Interviewer: The binder covers a long loop and neighboring helices on a bacterial DUF559 domain-containing protein.

The target is: MKSELERRFLQHLYETGRRLPDQAQPLLPDYPARPDFYYEEARACVFCDGPVHDQPEVRAEDDRVRGDLRDLGYRMIVIRYDQDLEEQTQKYADVFG

The starting design, an 89-residue minibinder, is: MSERERRKRRAARLLRVMDINARGGPRYYAAYRESRRRGRAYLDSLPPEERRIFHARVRALVNANPGLSEEEKLRIMMAYFDERYAELR

This is the structural model for those sequences.
Amino acid sequence: MKSELERRFLQHLYETGRRLPDQAQPLLPDYPARPDFYYEEARACVFCDGPVHDQPEVRAEDDRVRGDLRDLGYRMIVIRYDQDLEEQTQKYADVFG
Amino acid sequence: MSERERRKRRAARLLRVMDINARGGPRYYAAYRESRRRGRAYLDSLPPEERRIFHARVRALVNANPGLSEEEKLRIMMAYFDERYAELR
């Protein structure tokens, strides 16, 4: 059940013929963080946020980490559990195809 | 190998990585989260350009040791943060 959003998102990308990530859950070499997926060409970190990420302490930590990653030149893509997968994927078609 | 087959193999590989890591817990580990919290004060004290240089040095250190496990990379990063925090105290 938890971590299922990541699998559903990856399966969605595969089934719809979109560009697949280069890596899943890599440890970044210049920051101690692990995005759910990484696209090398776009330098894009994908985070799949389930309901636990609505908790204030988790949100605050997410905001700090993702702000730091943006400052390092990473692109941040957040895929939320409570929004349509295709709509979110289409929003970043320059990364997902 | 066809493009369709290449995509299928990549999807399968990504799924296997996620299955293996499912036992590793959330994307942020408690100990690693605490180390980063300590490094936050140090990083916040730096101008943005110096923060970028700091992280470039971390990347260079990690990349200087090819073949490291993720656990080893984490240890190097956390040690580097802790050392720098102590220097600025």

How firm is the evidence?

Designer: Every structure and binding effect here is a computed estimate that experiments would have to confirm.

Interviewer: Each round mutates the binder that is the running best. What about glutamate in place of Tyr32, which packs against the target's Pro32 and hydrogen-bonds to its backbone?

Designer: The calculation favors it, making this the running best. Glutamate keeps the packing and adds a salt bridge to the target's Arg34, the likely benefit.

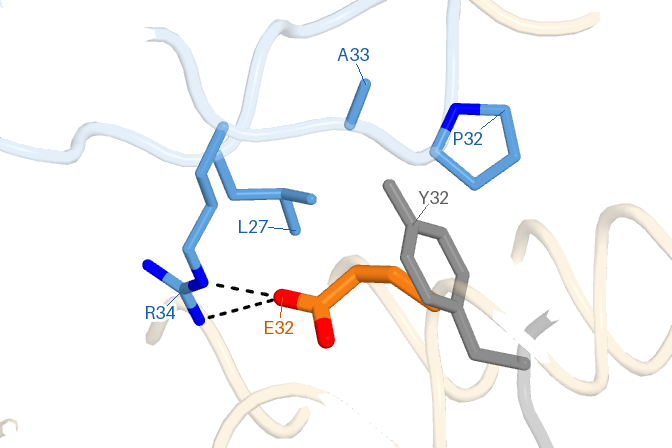
Glutamate (orange) in place of Tyr32 (gray), near the target's Pro32 and Arg34 (blue). These views use one predicted model apiece and draw its polar contacts as dashes; the text follows the consensus of the predictions, so the two can differ.

Interviewer: And serine in place of that Glu32, with lysine in place of Glu70? Both glutamates pair with the target's Arg34.

Designer: The pair is strongly disfavored, and no reliable binding arrangement emerges. Removing both acids while adding a positive charge near that arginine may be responsible.

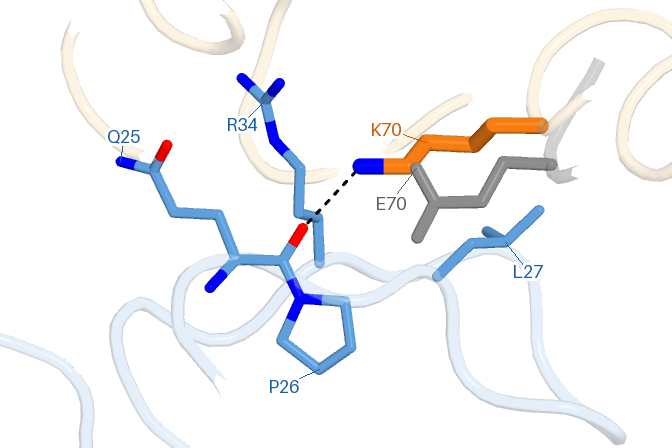
Lysine in place of Glu70, with the target's Leu27 and Arg34.

Interviewer: Glutamine in place of Gly39, which has no lasting target contact?

Designer: The calculation heavily disfavors it. Glutamine reaches the target's Tyr31 and Pro32, but the binder's Glu32 and Arg36 lose packing there, perhaps through crowding.

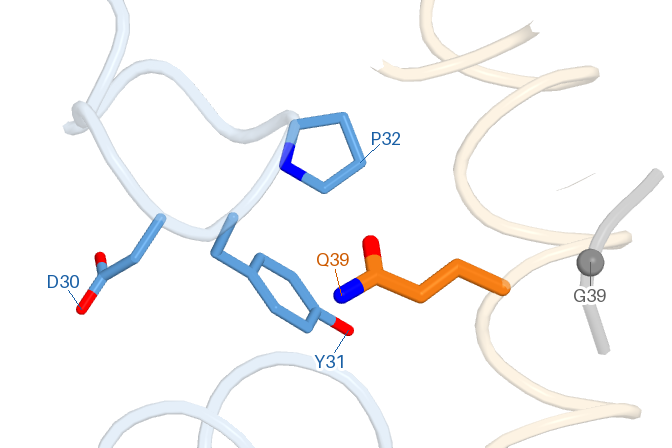
Glutamine in place of Gly39, beside the target's Tyr31 and Pro32.

Interviewer: Alanine in place of Leu74, which rests against the target's Leu27?

Designer: That is disfavored. Alanine still touches the leucine, but the binder's Glu32 loses packing, so the smaller side chain may seat the loop differently.

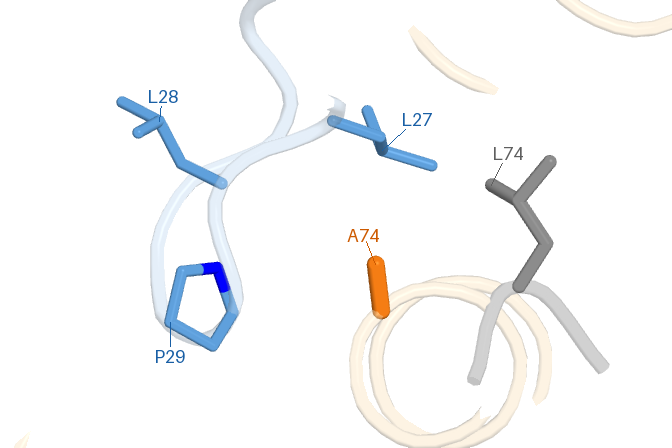
Alanine in place of Leu74, overlaid near the target's Leu27.

Interviewer: Take tryptophan in place of Val58 and valine in place of Met77. The valine being replaced touches the target's Asp30, while the methionine spans its Leu27, Pro29, Tyr31 and Pro32.

Designer: Together they are sharply disfavored. Tryptophan gains loop contacts, but Val77 holds none. Losing methionine's long hydrophobic reach may be the cost, though neither mutation is tested alone.

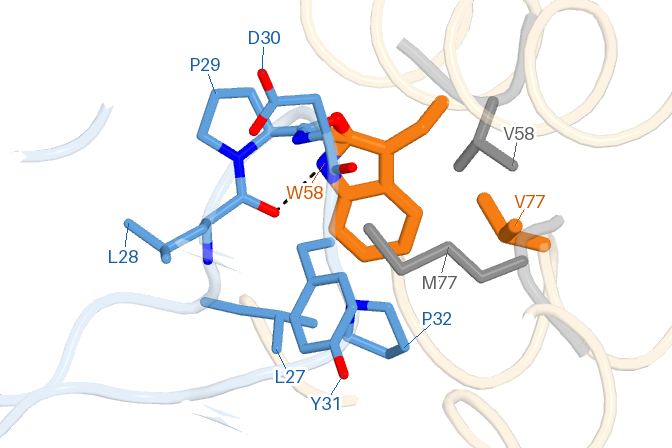
Tryptophan in place of Val58 and valine in place of Met77, along target residues Leu27 to Pro32.

Interviewer: Arginine in place of Leu15, which lies against the target's Leu10?

Designer: The calculation disfavors it. Arginine finds no steady partner and the binder shifts, suggesting that a charge suits this hydrophobic spot poorly.

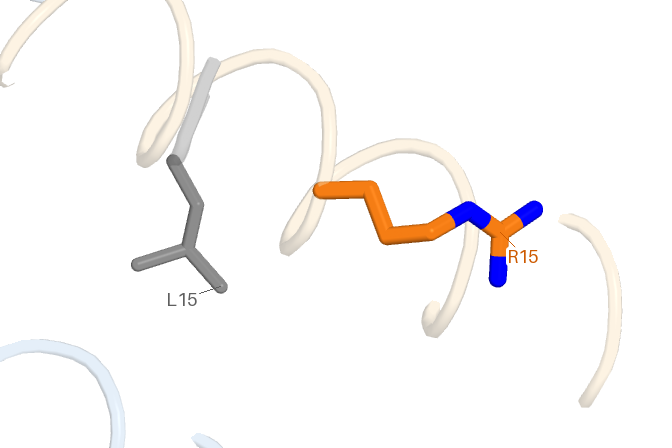
Arginine in place of Leu15, overlaid with no target residue close enough to draw.

Interviewer: Alanine in place of Glu70? Besides pairing with the target's Arg34, that glutamate packs against its Leu27 and hydrogen-bonds to the backbone there.

Designer: It comes out disfavored. Alanine only grazes the leucine, and its methyl group can supply neither polar interaction.

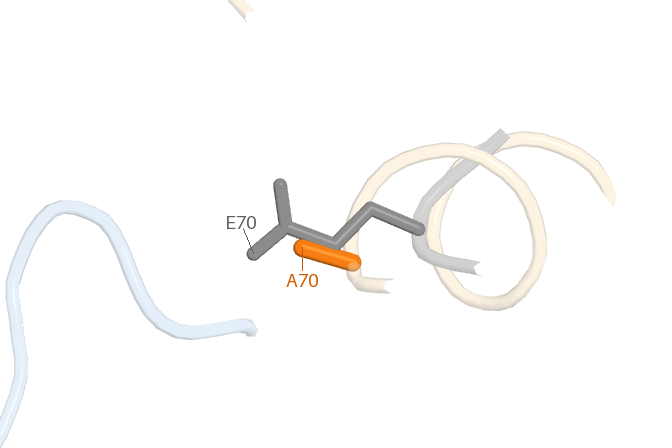
Alanine in place of Glu70, overlaid with no target residue near enough to show.

Interviewer: And threonine in place of the same Glu70?

Designer: This is disfavored by a wide margin. Threonine makes no stable contact, so polarity without reach seems insufficient. The contacts don't explain why it fares worse than alanine.

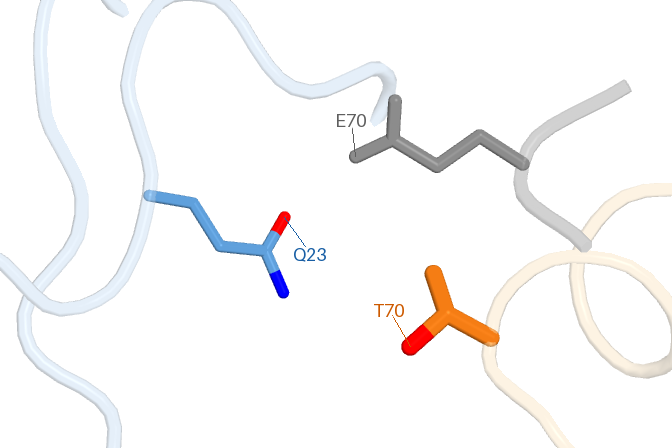
Threonine in place of Glu70, overlaid with the target's Gln23.

Interviewer: What about methionine in place of Arg59, with phenylalanine in place of Leu74? The arginine bonds to the target's Asp30 and Tyr74; the leucine touches its Leu27.

Designer: The calculation strongly disfavors them. Methionine touches the target's Pro29, and phenylalanine its Leu27 and Arg34. That packing may not repay the lost salt bridge, but either mutation could contribute.

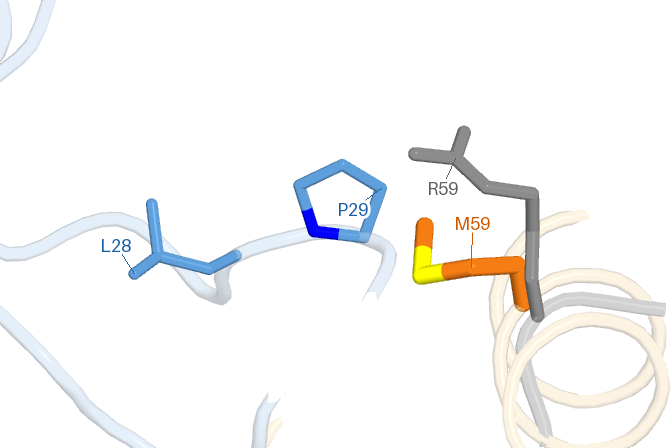
Methionine in place of Arg59, overlaid near the target's Leu28 and Pro29.

Interviewer: Tyrosine in place of Asp44, which forms a salt bridge with the target's Arg64?

Designer: The swap is disfavored. Tyrosine hydrogen-bonds to the target's Tyr31 and Asp68, but the charge pair goes and the binder's Tyr28 and Tyr29 leave the target's Arg34, which probably outweighs the gain.

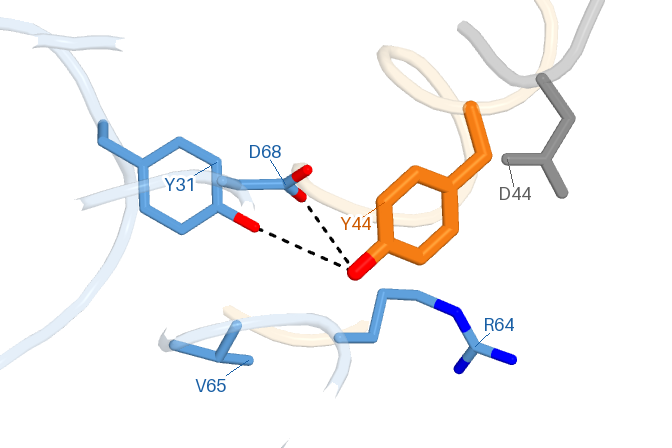
Tyrosine in place of Asp44, among the target's Tyr31, Arg64 and Asp68.

Interviewer: Lysine in place of Arg36, plus asparagine in place of Arg59? The first arginine grips the target's Tyr31, Pro32 and Glu61, the second its Asp30.

Designer: They are heavily disfavored, leaving no trustworthy model of the complex. Lysine keeps the charge but lacks arginine's broad hydrogen-bonding tip, while asparagine loses charge and length. Either could matter.

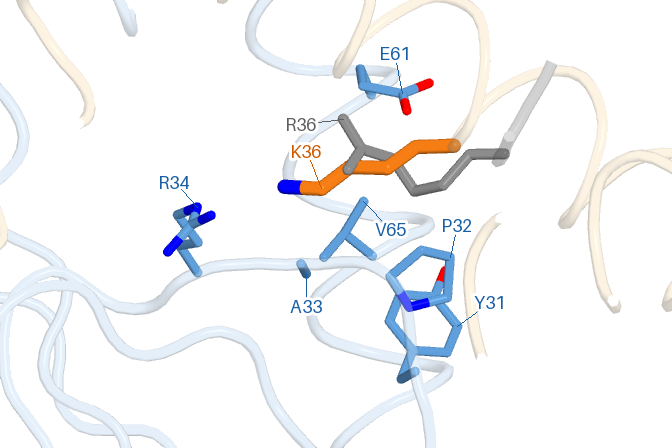
Lysine in place of Arg36, laid onto the earlier pose near the target's Pro32 and Glu61.

Interviewer: Tyrosine in place of Asn21, which hydrogen-bonds to the target's Gln25?

Designer: The calculation strongly disfavors it and settles on no dependable pose. The ring may be too bulky here.

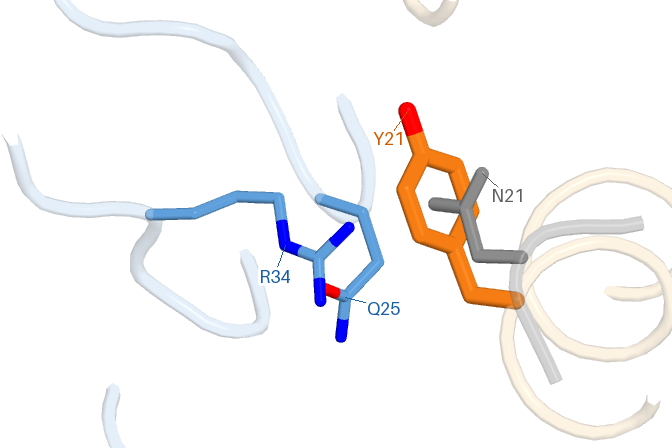
Tyrosine in place of Asn21, with the target's Gln25 and Arg34.

Interviewer: And valine in place of Asn21?

Designer: That is neither favored nor disfavored, so the running best stays. The binder shifts, and valine packs against the target's Glu6 and Phe37, with a backbone hydrogen bond to its Ser3, perhaps offsetting the lost bond.

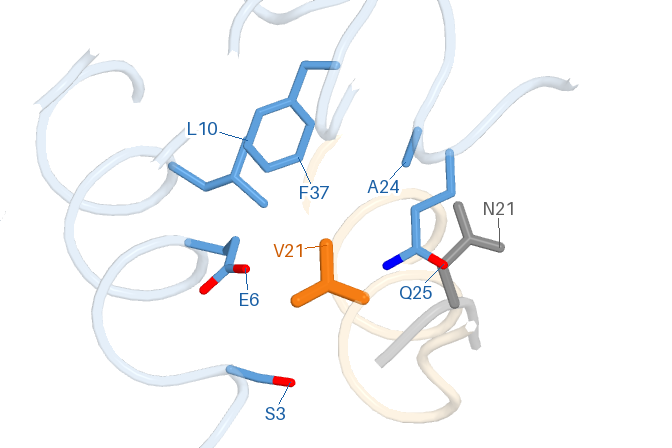
Valine in place of Asn21, overlaid near the target's Ser3, Glu6 and Phe37.

Interviewer: Consider tryptophan in place of Lys8 and leucine in place of Glu32. The lysine touches the target's Tyr14, the glutamate its Pro32 and Arg34.

Designer: The pair is favored and becomes the running best. Tryptophan lies against the same tyrosine, while leucine covers the target's Pro32 and Ala33. Hydrophobic packing may outweigh the lost salt bridge, though the credit can't be divided.

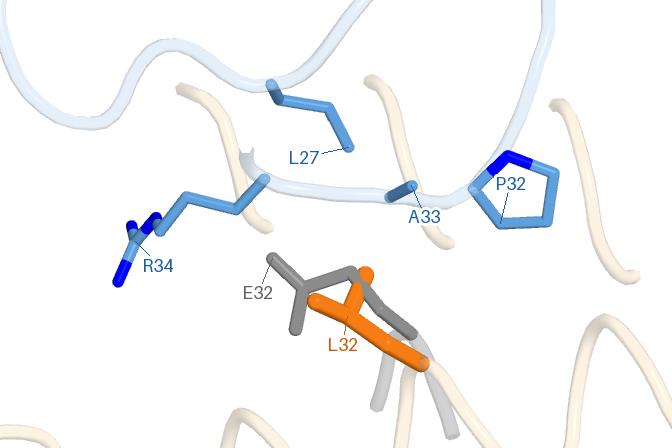
Leucine in place of Glu32, beside the target's Pro32 and Ala33.

Interviewer: Glutamine in place of Glu70, which still holds the target's Leu27 and Arg34?

Designer: The calculation favors this mutation, and it is carried forward. Glutamine hydrogen-bonds to the target's Arg34 and Gln25 backbone, and packs against its Pro26 and Leu27. It keeps glutamate's reach, and its amide can both donate and accept hydrogen bonds, which probably suits this site.

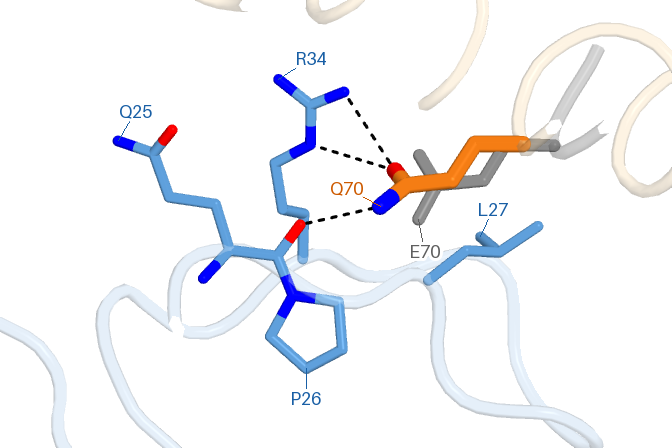
Glutamine in place of Glu70, among the target's Gln25, Pro26, Leu27 and Arg34.

Interviewer: Leucine in place of Gly24, with glutamate in place of Arg27? Neither original steadily touches the target.

Designer: The combination is disfavored. Leucine brushes the target's Arg34, and glutamate has no lasting contact. The binder's Tyr29 and Gln70 lose hold of that arginine, possibly explaining the drop.

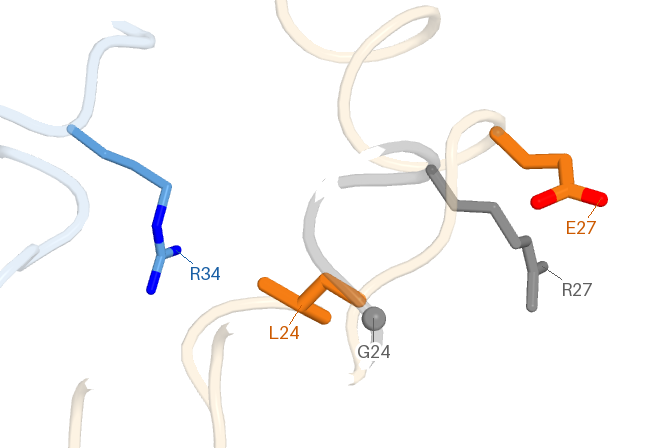
Leucine in place of Gly24 and glutamate in place of Arg27, with the target's Arg34.

Interviewer: Alanine in place of Asn21, which now touches the target's Arg34 as well as bonding to its Gln25?

Designer: The calculation disfavors it. Alanine packs against that glutamine without a hydrogen bond, and the binder's Gln70 loses its bond to the arginine. Unlike valine, it apparently gains little in return.

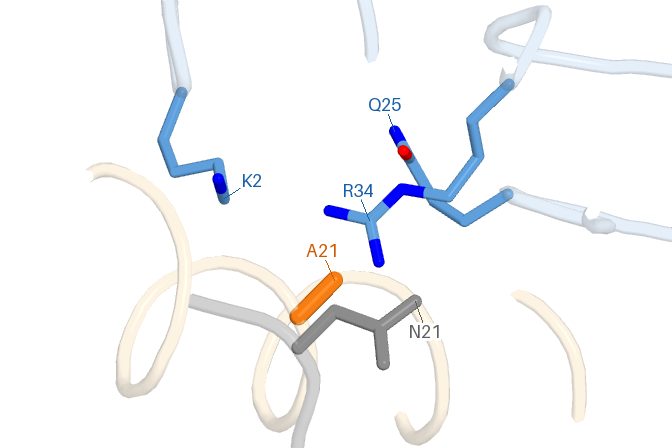
Alanine in place of Asn21, near the target's Gln25 and Arg34.

Interviewer: Suppose alanine in place of Asn21 comes with tyrosine in place of Phe81, which packs against the target's Pro32.

Designer: This too is disfavored. Tyrosine keeps the proline contact, but the same hydrogen bonds disappear, so the alanine may be explanation enough.

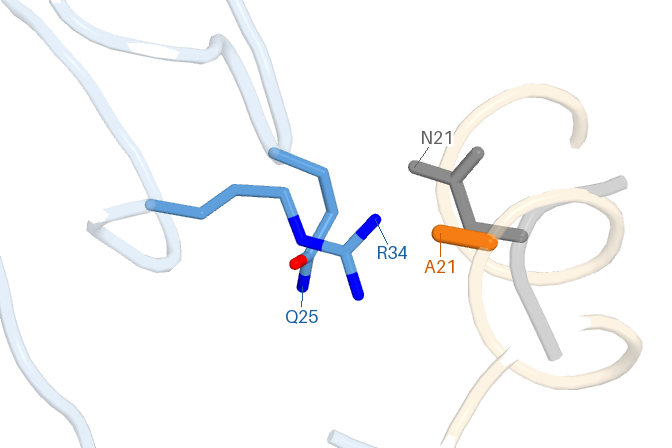
Alanine in place of Asn21, with the target's Gln25 and Arg34.

Interviewer: And tyrosine in place of Phe81, with glutamine in place of the contact-free Gly39?

Designer: The calculation shows no real preference, and the running best stands. Glutamine meets the target's Tyr31 and Pro32, while tyrosine only skims that proline. The contacts don't explain why glutamine is tolerated in this altered binder.

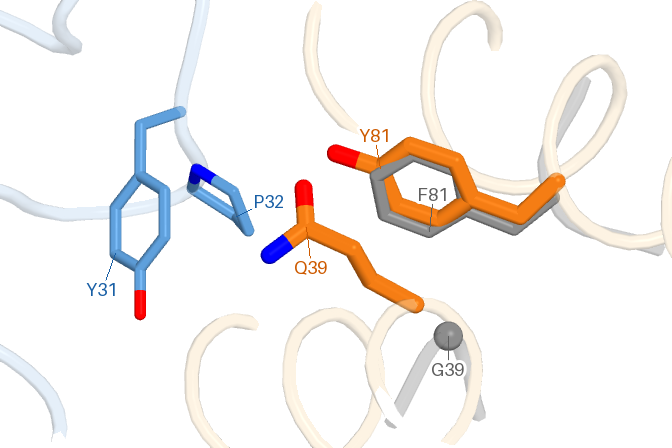
Glutamine in place of Gly39 and tyrosine in place of Phe81, by the target's Tyr31 and Pro32.

Interviewer: Which design is best overall?

Designer: The one carrying Trp8, Leu32 and Gln70. It is strongly favored over the start, with a confidently predicted interface.

Its sequence is: MSERERRWRRAARLLRVMDINARGGPRYYAALRESRRRGRAYLDSLPPEERRIFHARVRALVNANPGLSQEEKLRIMMAYFDERYAELR

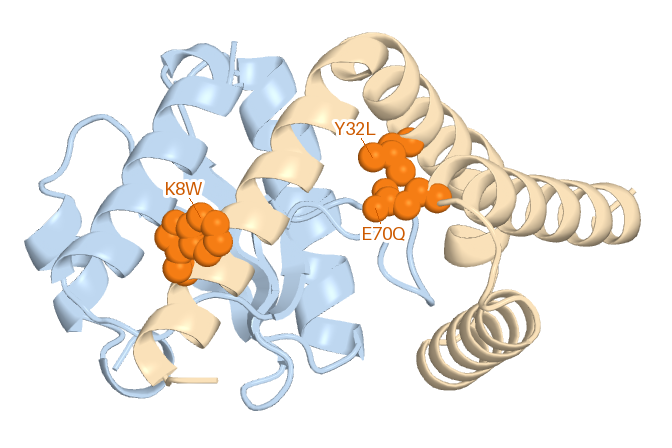
The final complex, with the target pale blue, the binder pale orange and the changed side chains as orange spheres.

Interviewer: What does this target want from a binder?

Designer: The predictions favor hydrophobic cover for the target's loop from Leu27 to Ala33, supplied by the binder's Leu32, Met77 and Phe81. The binder's Leu14, Leu15 and Met18 cover a second patch around the target's Leu10 and Phe37, with binder Arg7 bonding to the backbone nearby.

Polar contacts appear to need reach and matching chemistry. The binder's Gln70 and Asn21 hydrogen-bond around the target's Gln25 and Arg34, while its Arg36, Arg59 and Asp44 pair with the target's Glu61, Asp30 and Arg64, respectively.

In the binder, the predictions argue against short side chains at 70, alanine at 21 or 74, arginine at 15, and tyrosine at 21 or 44. New contacts often fail to pay when the existing hold on the target's Pro32 and Arg34 loosens.